Researcher: Which surface of the target, a PadR family transcriptional regulator from Bacillota, does this minibinder cover?

The target sequence is: MNPQFKKGVLELCVLVLVKQKDQYGYELAQNLTNQIAIAEGSLYPLLRRMTKDQYLRTYTAKSSEGPPRKYYQLSDLGEKYMEELISEWNVFQGSVNNLIKEATEG

The starting binder is: GVEELNEDEADPLILRLDMALGRAMDEAKRTGTRGDPAVIATIASIQRAYTAAFRRWELLKDERLRQ

Backbone model:
């Protein structure tokens, strides 16, 4: 898979997951890998970049088990970016689906 | 040590330790070994490393944002 395309898809996945609830790193990795087969090593730079770009905010809070954790939270800027990525995904998916239909349905 | 890390080093270490801690705790639950002294010691060791790295990262982040 093209690294830039994979990166954009993973960003969208992270944004939609944190929109549902704030999560710490292990939670996010688990929820992501439950849906998509990815290398966990891809998550490190992704979360750092998204936080630096202010799509995500971080804070410390108690988790259900263990020490306080660093949680990731969707920012207002991140929500706007997520909406843009969803729109781009829908256009891309629609175009691919049209090509598939033309090749298989005539 | 951890106190020599810059922010770019501490950030990925926190995530790596977060995942190691989560995996160890989930495995202990799955295998019923939460009471095993070796398992307890391992989880405590990961938790101490996580706490140290997290505090270091917070100090570095606070210093950067003040600038």
């Amino acid at each position: 898979m093209n690294p830039q395309f994979k990166k954009g898809v993973l960003e969208l996945c992270v944004l939609v997951l944190v929109k549902q609830k704030d999560q710490y790193g292990y939670e996010l990795a688990q929820n992501l890998t439950n849906q998509i087969a990815i290398a966990e090593g891809s998550l490190y730079p992704l979360l750092r970049r998204m936080t630096k770009d202010q799509y995500l905010r971080t804070y410390t809070a108690k988790s259900s088990e263990g020490p306080p954790r660093k949680y990731y939270q969707l920012s207002d800027l991140g929500e706007k970016y997520m909406e843009e990525l969803i729109s781009e995904w829908n256009v891309f998916q629609g175009s691919v689906n049209n090509l598939i239909k033309e090749a298989t349905e005539g | 040590g951890v106190e020599e890390l810059n922010e770019d080093e501490a950030d990925p270490l926190i995530l790596r330790l977060d995942m190691a801690l989560g995996r160890a705790m989930d495995e202990a639950k799955r295998t019923g070994t939460r009471g095993d002294p070796a398992v307890i010691a391992t989880i405590a060791s990961i938790q101490r490393a996580y706490t140290a790295a997290f505090r270091r990262w917070e100090l570095l982040k606070d210093e950067r944002l003040r600038q």

Modeller: Its two helices cover a helical patch around target Gly25, Tyr26, Tyr44 and Arg48, strands carrying Thr60, Arg69 and Lys70, and the loop from Glu65 to Pro68. Every structure and outcome here comes from computation, with nothing measured in a lab.

Researcher: What does Asp26Leu do in the binder's first helix?

Modeller: The modelled interface deteriorates. Binder Asp26 lies against target Tyr26 and hydrogen-bonds to it, whereas leucine only grazes that ring and target Gln30. Binder Met19 and Arg23 also lose their packing against the tyrosine, so the hydrogen bond may help hold it in place. Aspartate stays.

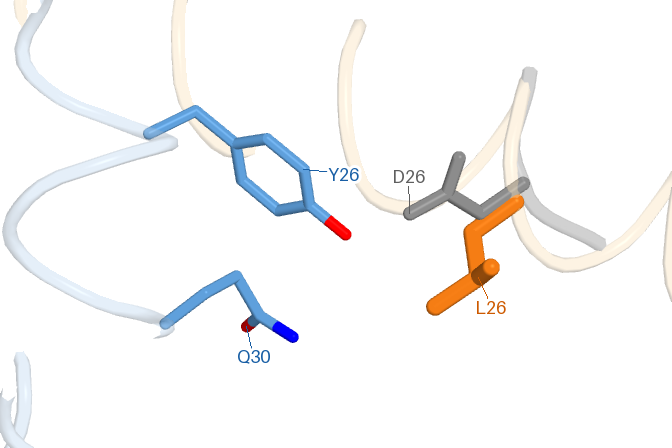
Asp26Leu beside target Tyr26 and Gln30, with the old side chain gray, the new one orange and target residues blue. Dashes in these pictures mark polar contacts in a single prediction; the discussion ignores those that don't recur across predictions.

Researcher: And Gly22Asn+Gln47Glu, one in each helix?

Modeller: A large predicted loss. Binder Gly22 makes a backbone hydrogen bond to target Tyr26, and binder Gln47 rests on target Pro67. The mutant cannot be placed reliably on the target, so there are no new contacts to interpret, and neither mutation can be singled out.

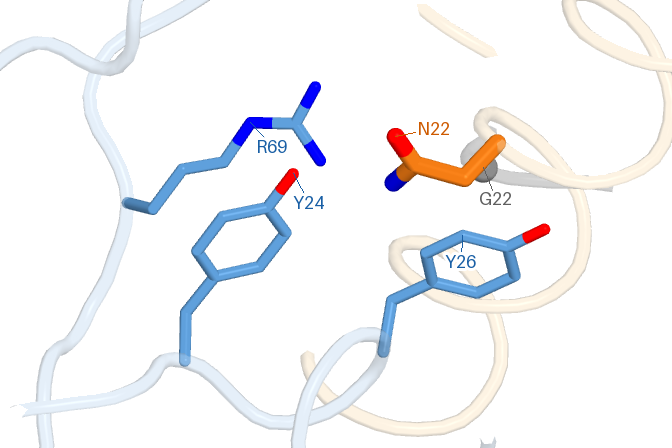
Gly22Asn with target Tyr24, Tyr26 and Arg69.

Researcher: How does Leu15Phe fare in the first helix?

Modeller: Computed binding goes up sharply. Leucine touches target Gly25, Tyr44 and Leu47; phenylalanine keeps these and reaches Leu43, probably filling this hydrophobic patch more completely. Hydrogen bonds shift elsewhere: binder Asp11 gains one to target Tyr44, for example, while binder Glu58 loses its bond to target Thr60. This mutant becomes the best design so far.

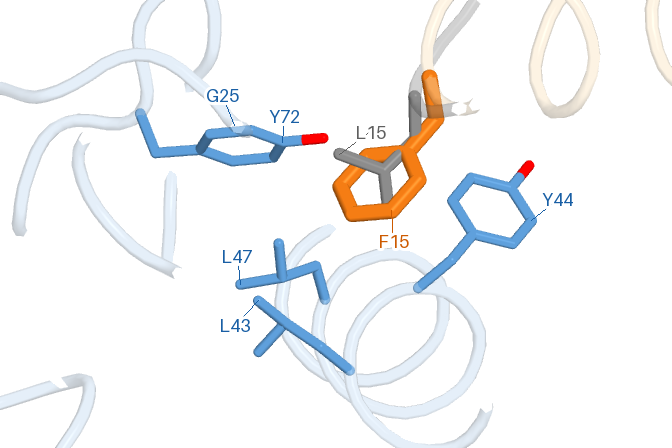
Leu15Phe among target Gly25, Leu43, Tyr44 and Leu47.

Researcher: With Phe15 in place, what about Gly22Leu?

Modeller: It is expected to hurt badly. Where glycine has no side chain, leucine presses against target Tyr24, Tyr26 and Arg69. However, binder Asp18 loses its hydrogen bond to the target Gly25 backbone, and binder Leu21 and Met25 come away from target Arg69 and Glu65. The new packing seems to come at the neighbors' expense, and glycine stays.

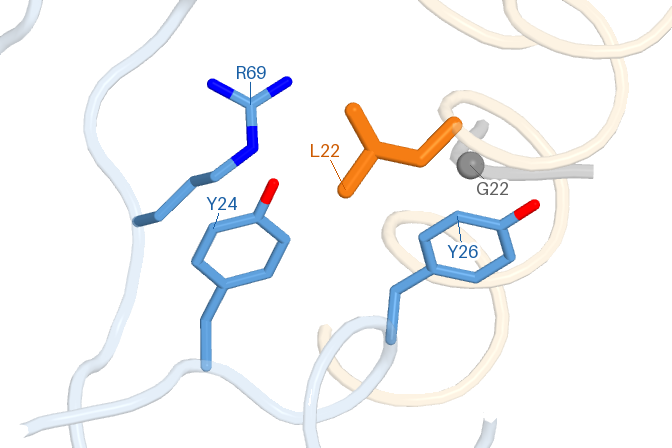
Gly22Leu facing target Tyr24, Tyr26 and Arg69.

Researcher: What happens with Phe54Leu in the second helix?

Modeller: The modelled interface improves. Phenylalanine contacts target Thr60 and Lys70, while leucine keeps only Thr60. Binder Ile14 now meets that lysine, and binder Asp18 regains packing on target Gly25 and a hydrogen bond to the target Tyr26 backbone. The smaller side chain may let the first helix settle better. Leu54 is carried forward.

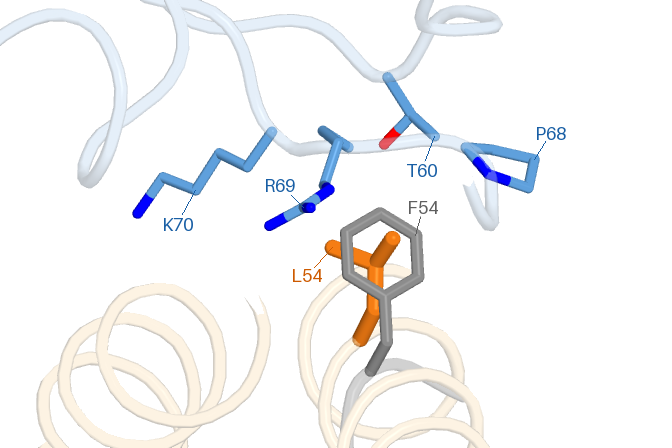
Phe54Leu near target Thr60, Pro68, Arg69 and Lys70.

Researcher: And Gly22Phe on that background?

Modeller: Computed binding is about the same. Glycine now has only a faint contact with target Tyr26 and Arg69; phenylalanine lies against both, plus Tyr24 and Pro67. Binder Asp18 loses its bonds to target Gly25 and Arg69, which the broader packing may offset. Size alone therefore cannot explain the leucine result, though the backgrounds differ. Gly22 is retained.

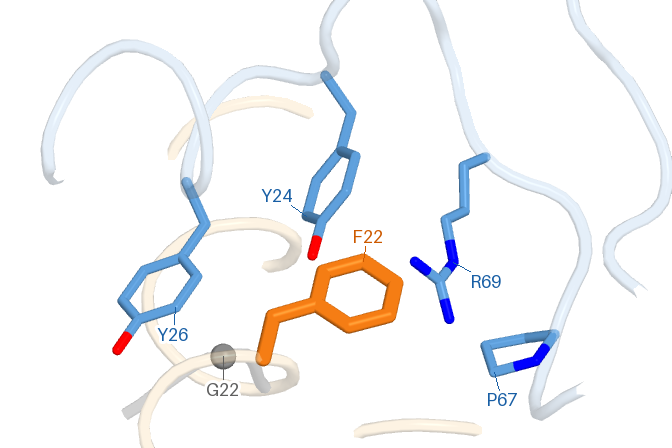
Gly22Phe with target Tyr24, Tyr26, Pro67 and Arg69.

Researcher: What comes of Lys29Arg+Gln47Ser, both facing the target loop?

Modeller: No appreciable predicted change, so neither is kept. Arginine preserves the lysine's positive charge and its salt bridge to target Glu65, and serine touches target Pro67 as glutamine does.

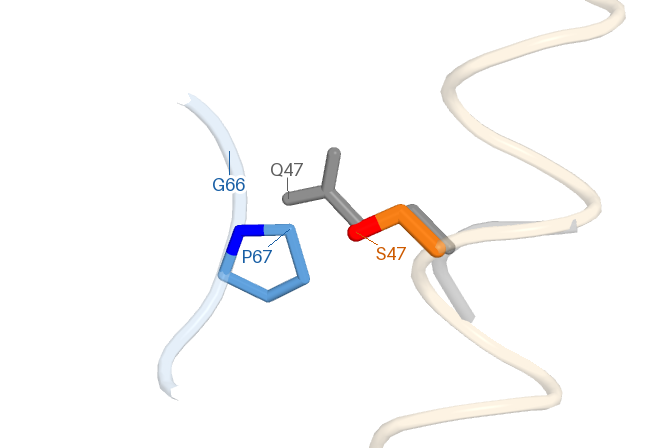
Gln47Ser beside target Gly66 and Pro67.

Researcher: How about Tyr50Leu in the second helix?

Modeller: The modelled interface holds level. Tyrosine lies on target Pro67 and Arg69 and hydrogen-bonds to the Lys70 backbone, while leucine merely brushes Pro68 and Arg69. Binder Leu54 picks up contacts with target Pro68, Arg69 and Lys70, possibly compensating. Tyr50 stays.

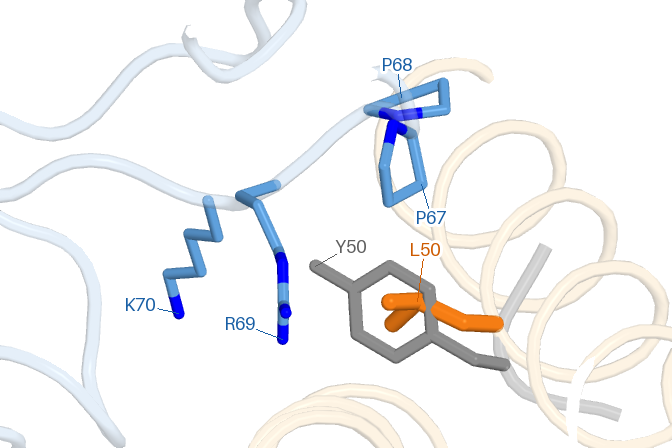
Tyr50Leu along target Pro67, Pro68, Arg69 and Lys70.

Researcher: What do the adjacent mutations Ile14Val+Phe15Tyr give?

Modeller: A predicted gain. Valine keeps isoleucine's contact with target Lys70, but tyrosine retains only target Tyr44 from the patch that phenylalanine covers. Nearby, binder Asp8 gains a salt bridge to target Lys52, and binder Asp11 packs against target Arg48. That charged end may sit better, though neither mutation can take the credit alone. Both enter the best design so far.

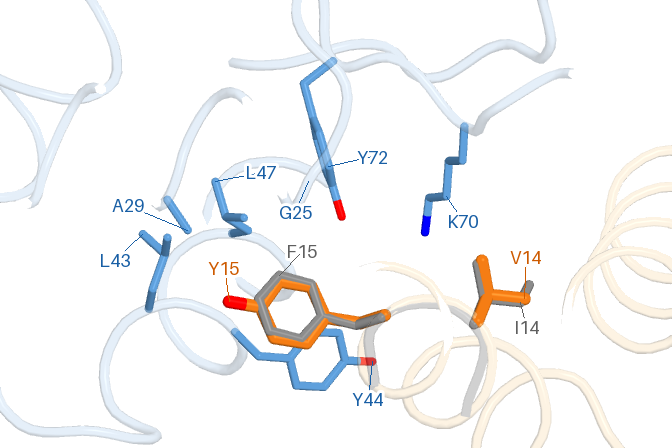
Ile14Val+Phe15Tyr with target Gly25, Leu43, Tyr44, Leu47 and Lys70.

Researcher: What about Lys29Leu, late in the first helix?

Modeller: It is computed to be neutral and is not adopted. The salt bridge to target Glu65 disappears, and leucine finds no lasting partner. That bridge apparently contributes little, as is common for charge pairs exposed to water.

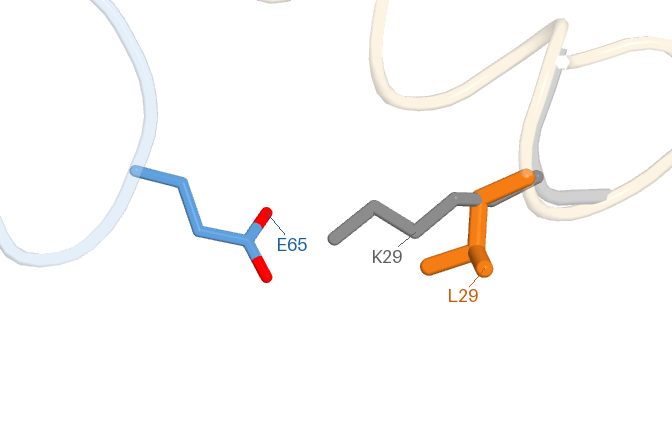
Lys29Leu and target Glu65.

Researcher: And Asp11Leu+Glu58Tyr?

Modeller: Computed binding goes down steeply. Binder Asp11, in the first helix, forms salt bridges with target Arg48 and Lys70 and a hydrogen bond with Tyr44; leucine can make neither kind of bond and hardly reaches them. In the second helix, Glu58 hydrogen-bonds to target Thr60, while tyrosine makes no stable contact. Both sites lose polar interactions, so the blame cannot be divided.

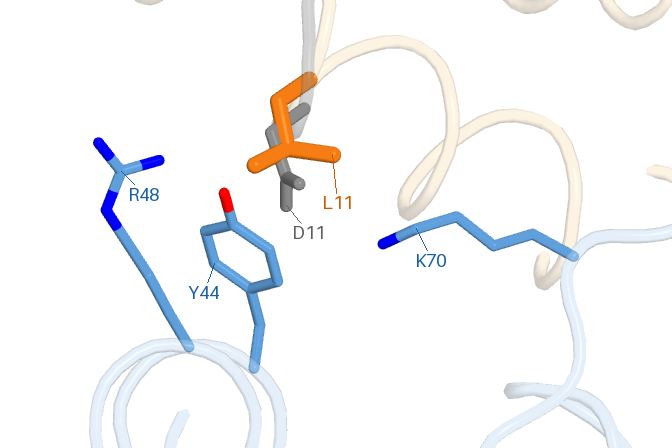
Asp11Leu among target Tyr44, Arg48 and Lys70.

Researcher: How does Asp11Pro+Lys61Ile compare with the best design so far?

Modeller: It is computed to be strongly unfavorable. Proline reduces the aspartate's network to a glancing contact with target Tyr44, and isoleucine gives up the hydrogen bonds from binder Lys61 to the side chain and backbone of target Thr58. Proline might also distort the helix, but this pair cannot separate those effects.

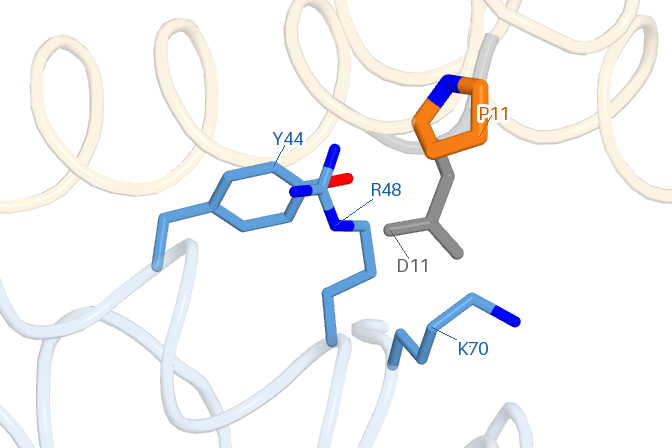
Asp11Pro with target Tyr44, Arg48 and Lys70.

Researcher: What does Tyr15Phe+Lys29Arg do?

Modeller: Predicted binding hardly moves. Phenylalanine again reaches target Gly25, Leu43 and Leu47 as well as Tyr44, and arginine keeps the bridge to target Glu65. Either aromatic ring seems acceptable at binder position 15. That hints at a role for Val14 in the earlier gain, without isolating it. Tyr15 and Lys29 remain.

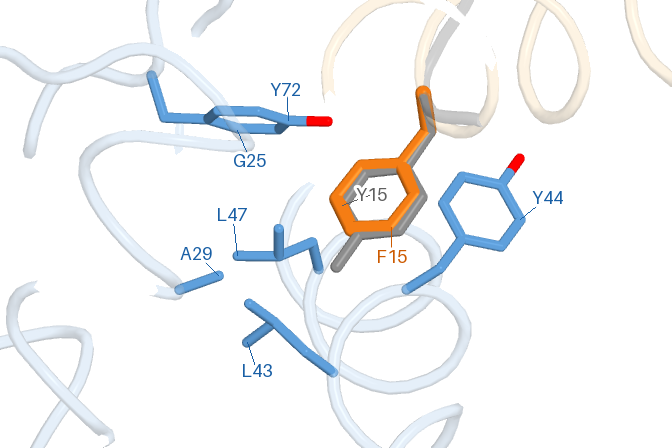
Tyr15Phe among target Gly25, Leu43, Tyr44 and Leu47.

Researcher: And Asp11Phe+Trp57Ser?

Modeller: That pair is expected to hurt. Phenylalanine leans on target Arg48 but cannot replace the aspartate's polar bonds. Binder Trp57, in the second helix, covers target Thr58 and Lys70, whereas serine scarcely reaches the lysine. Binder Asp8 also loses its bridges to target Arg48 and Lys52, though binder Glu7 gains one to Arg48, perhaps cushioning the loss.

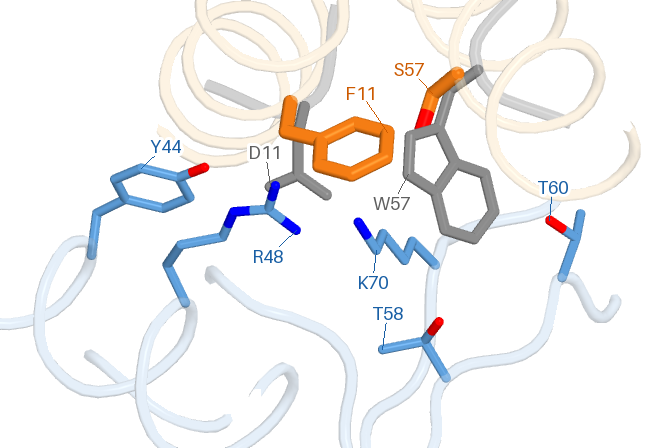
Asp11Phe+Trp57Ser with target Tyr44, Arg48, Thr58 and Lys70.

Researcher: What does Lys29Arg+Gln47Ser do now that the binder has Val14 and Tyr15?

Modeller: Again the modelled interface is neither better nor worse. This time arginine fails to hold the bridge to target Glu65, and serine only skims target Pro67, where glutamine packs. These loop contacts look dispensable, and the pair is left out.

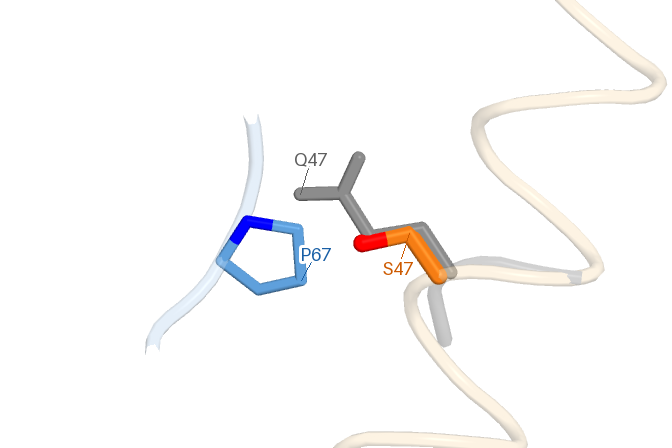
Gln47Ser next to target Pro67.

Researcher: How about Asp18Ser, midway along the first helix?

Modeller: A predicted loss. Aspartate hydrogen-bonds to the backbone of target Gly25 and Tyr26 and forms a salt bridge with Arg69. Serine, shorter and uncharged, makes only marginal contact there. A carboxylate probably suits this spot because it can accept backbone hydrogen bonds while pairing with the arginine. Asp18 stays.

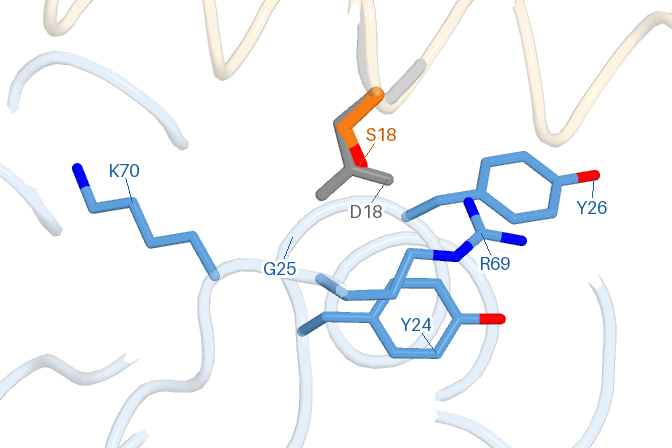
Asp18Ser near target Tyr24, Gly25, Tyr26 and Arg69.

Researcher: What about Asp11His on its own?

Modeller: The modelled interface deteriorates markedly. Histidine rests on target Tyr44 and hydrogen-bonds to Lys70 and Tyr72, but the aspartate's salt bridges are gone, as is the one from binder Asp8 to target Lys52. This mutant isolates position 11 and suggests that hydrogen bonding cannot substitute for negative charge, which fits the losses in the leucine, proline and phenylalanine mutants.

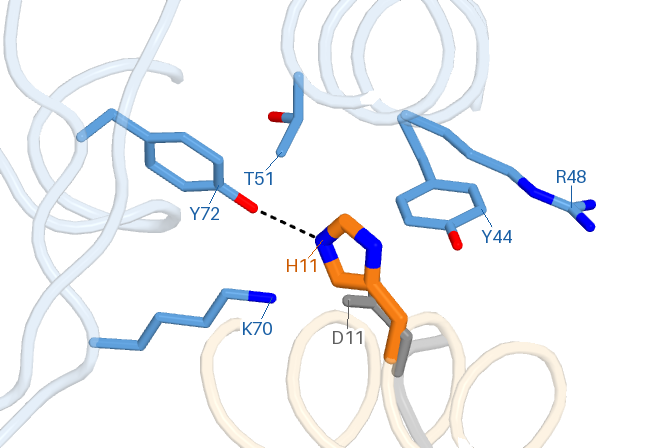
Asp11His among target Tyr44, Arg48, Lys70 and Tyr72.

Researcher: And Trp57Gln?

Modeller: Computed binding is essentially unchanged, so tryptophan stays. Glutamine trades the ring's packing on target Thr58 and Lys70 for a hydrogen bond to that lysine. A large aromatic side chain seems optional here, at least when its replacement can still engage the target.

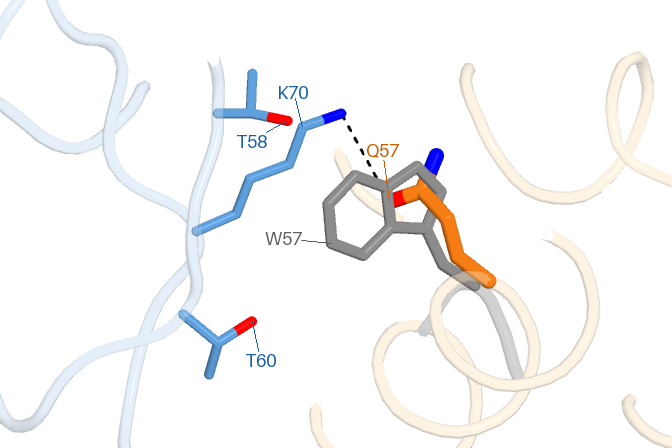
Trp57Gln beside target Thr58, Thr60 and Lys70.

Researcher: What does Thr51Glu do in the binder's second helix?

Modeller: It is expected neither to help nor to hurt, and is not kept. Glutamate lies against target Pro67, which threonine only grazes, while binder Leu54 loses contact with target Arg69. The added charge gains no salt bridge.

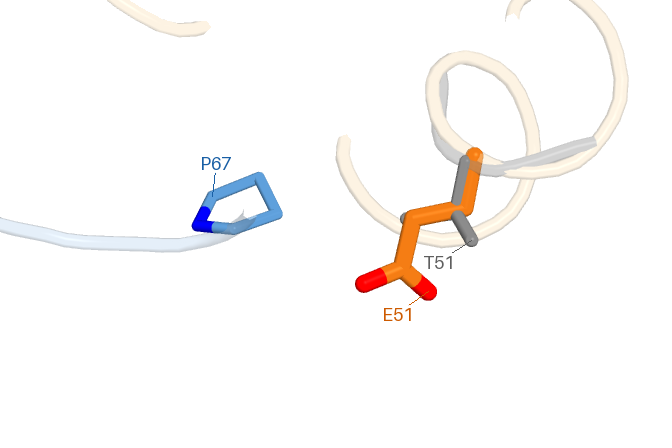
Thr51Glu next to target Pro67.

Researcher: Which design ranks best overall?

Modeller: The one carrying Ile14Val+Leu15Tyr+Phe54Leu relative to the start. It shows a large predicted gain, and its interface is modelled with confidence.

Its sequence is: GVEELNEDEADPLVYRLDMALGRAMDEAKRTGTRGDPAVIATIASIQRAYTAALRRWELLKDERLRQ

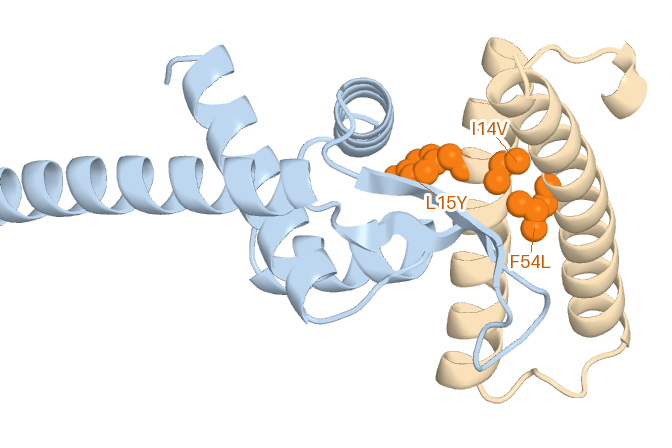
The whole final complex, with the target pale blue, the binder pale orange and side chains that differ from the start as orange spheres.

Researcher: So what does this target want from a binder?

Modeller: The predictions favor acidic anchors on the first helix with an aromatic residue between them. Binder Asp11 pairs with target Arg48 and Lys70 and bonds to Tyr44, while binder Asp18 links target Arg69 with the backbone of Gly25 and Tyr26. Binder position 15 favors phenylalanine or tyrosine against target Tyr44, accompanied in the best design by valine at 14. Binder Asp26 is preferred over leucine as a partner for target Tyr26, and at binder position 54, near target Thr60, leucine is preferred over phenylalanine.

Binder positions 29, 47, 50 and 51 tolerate some change, as does 57 with glutamine. Glycine is the cautious choice at 22, where phenylalanine is neutral but leucine is computed to be very unfavorable. Above all, the predictions argue against removing the negative charge at 11 or 18, or adding packing that displaces those aspartates' bonds.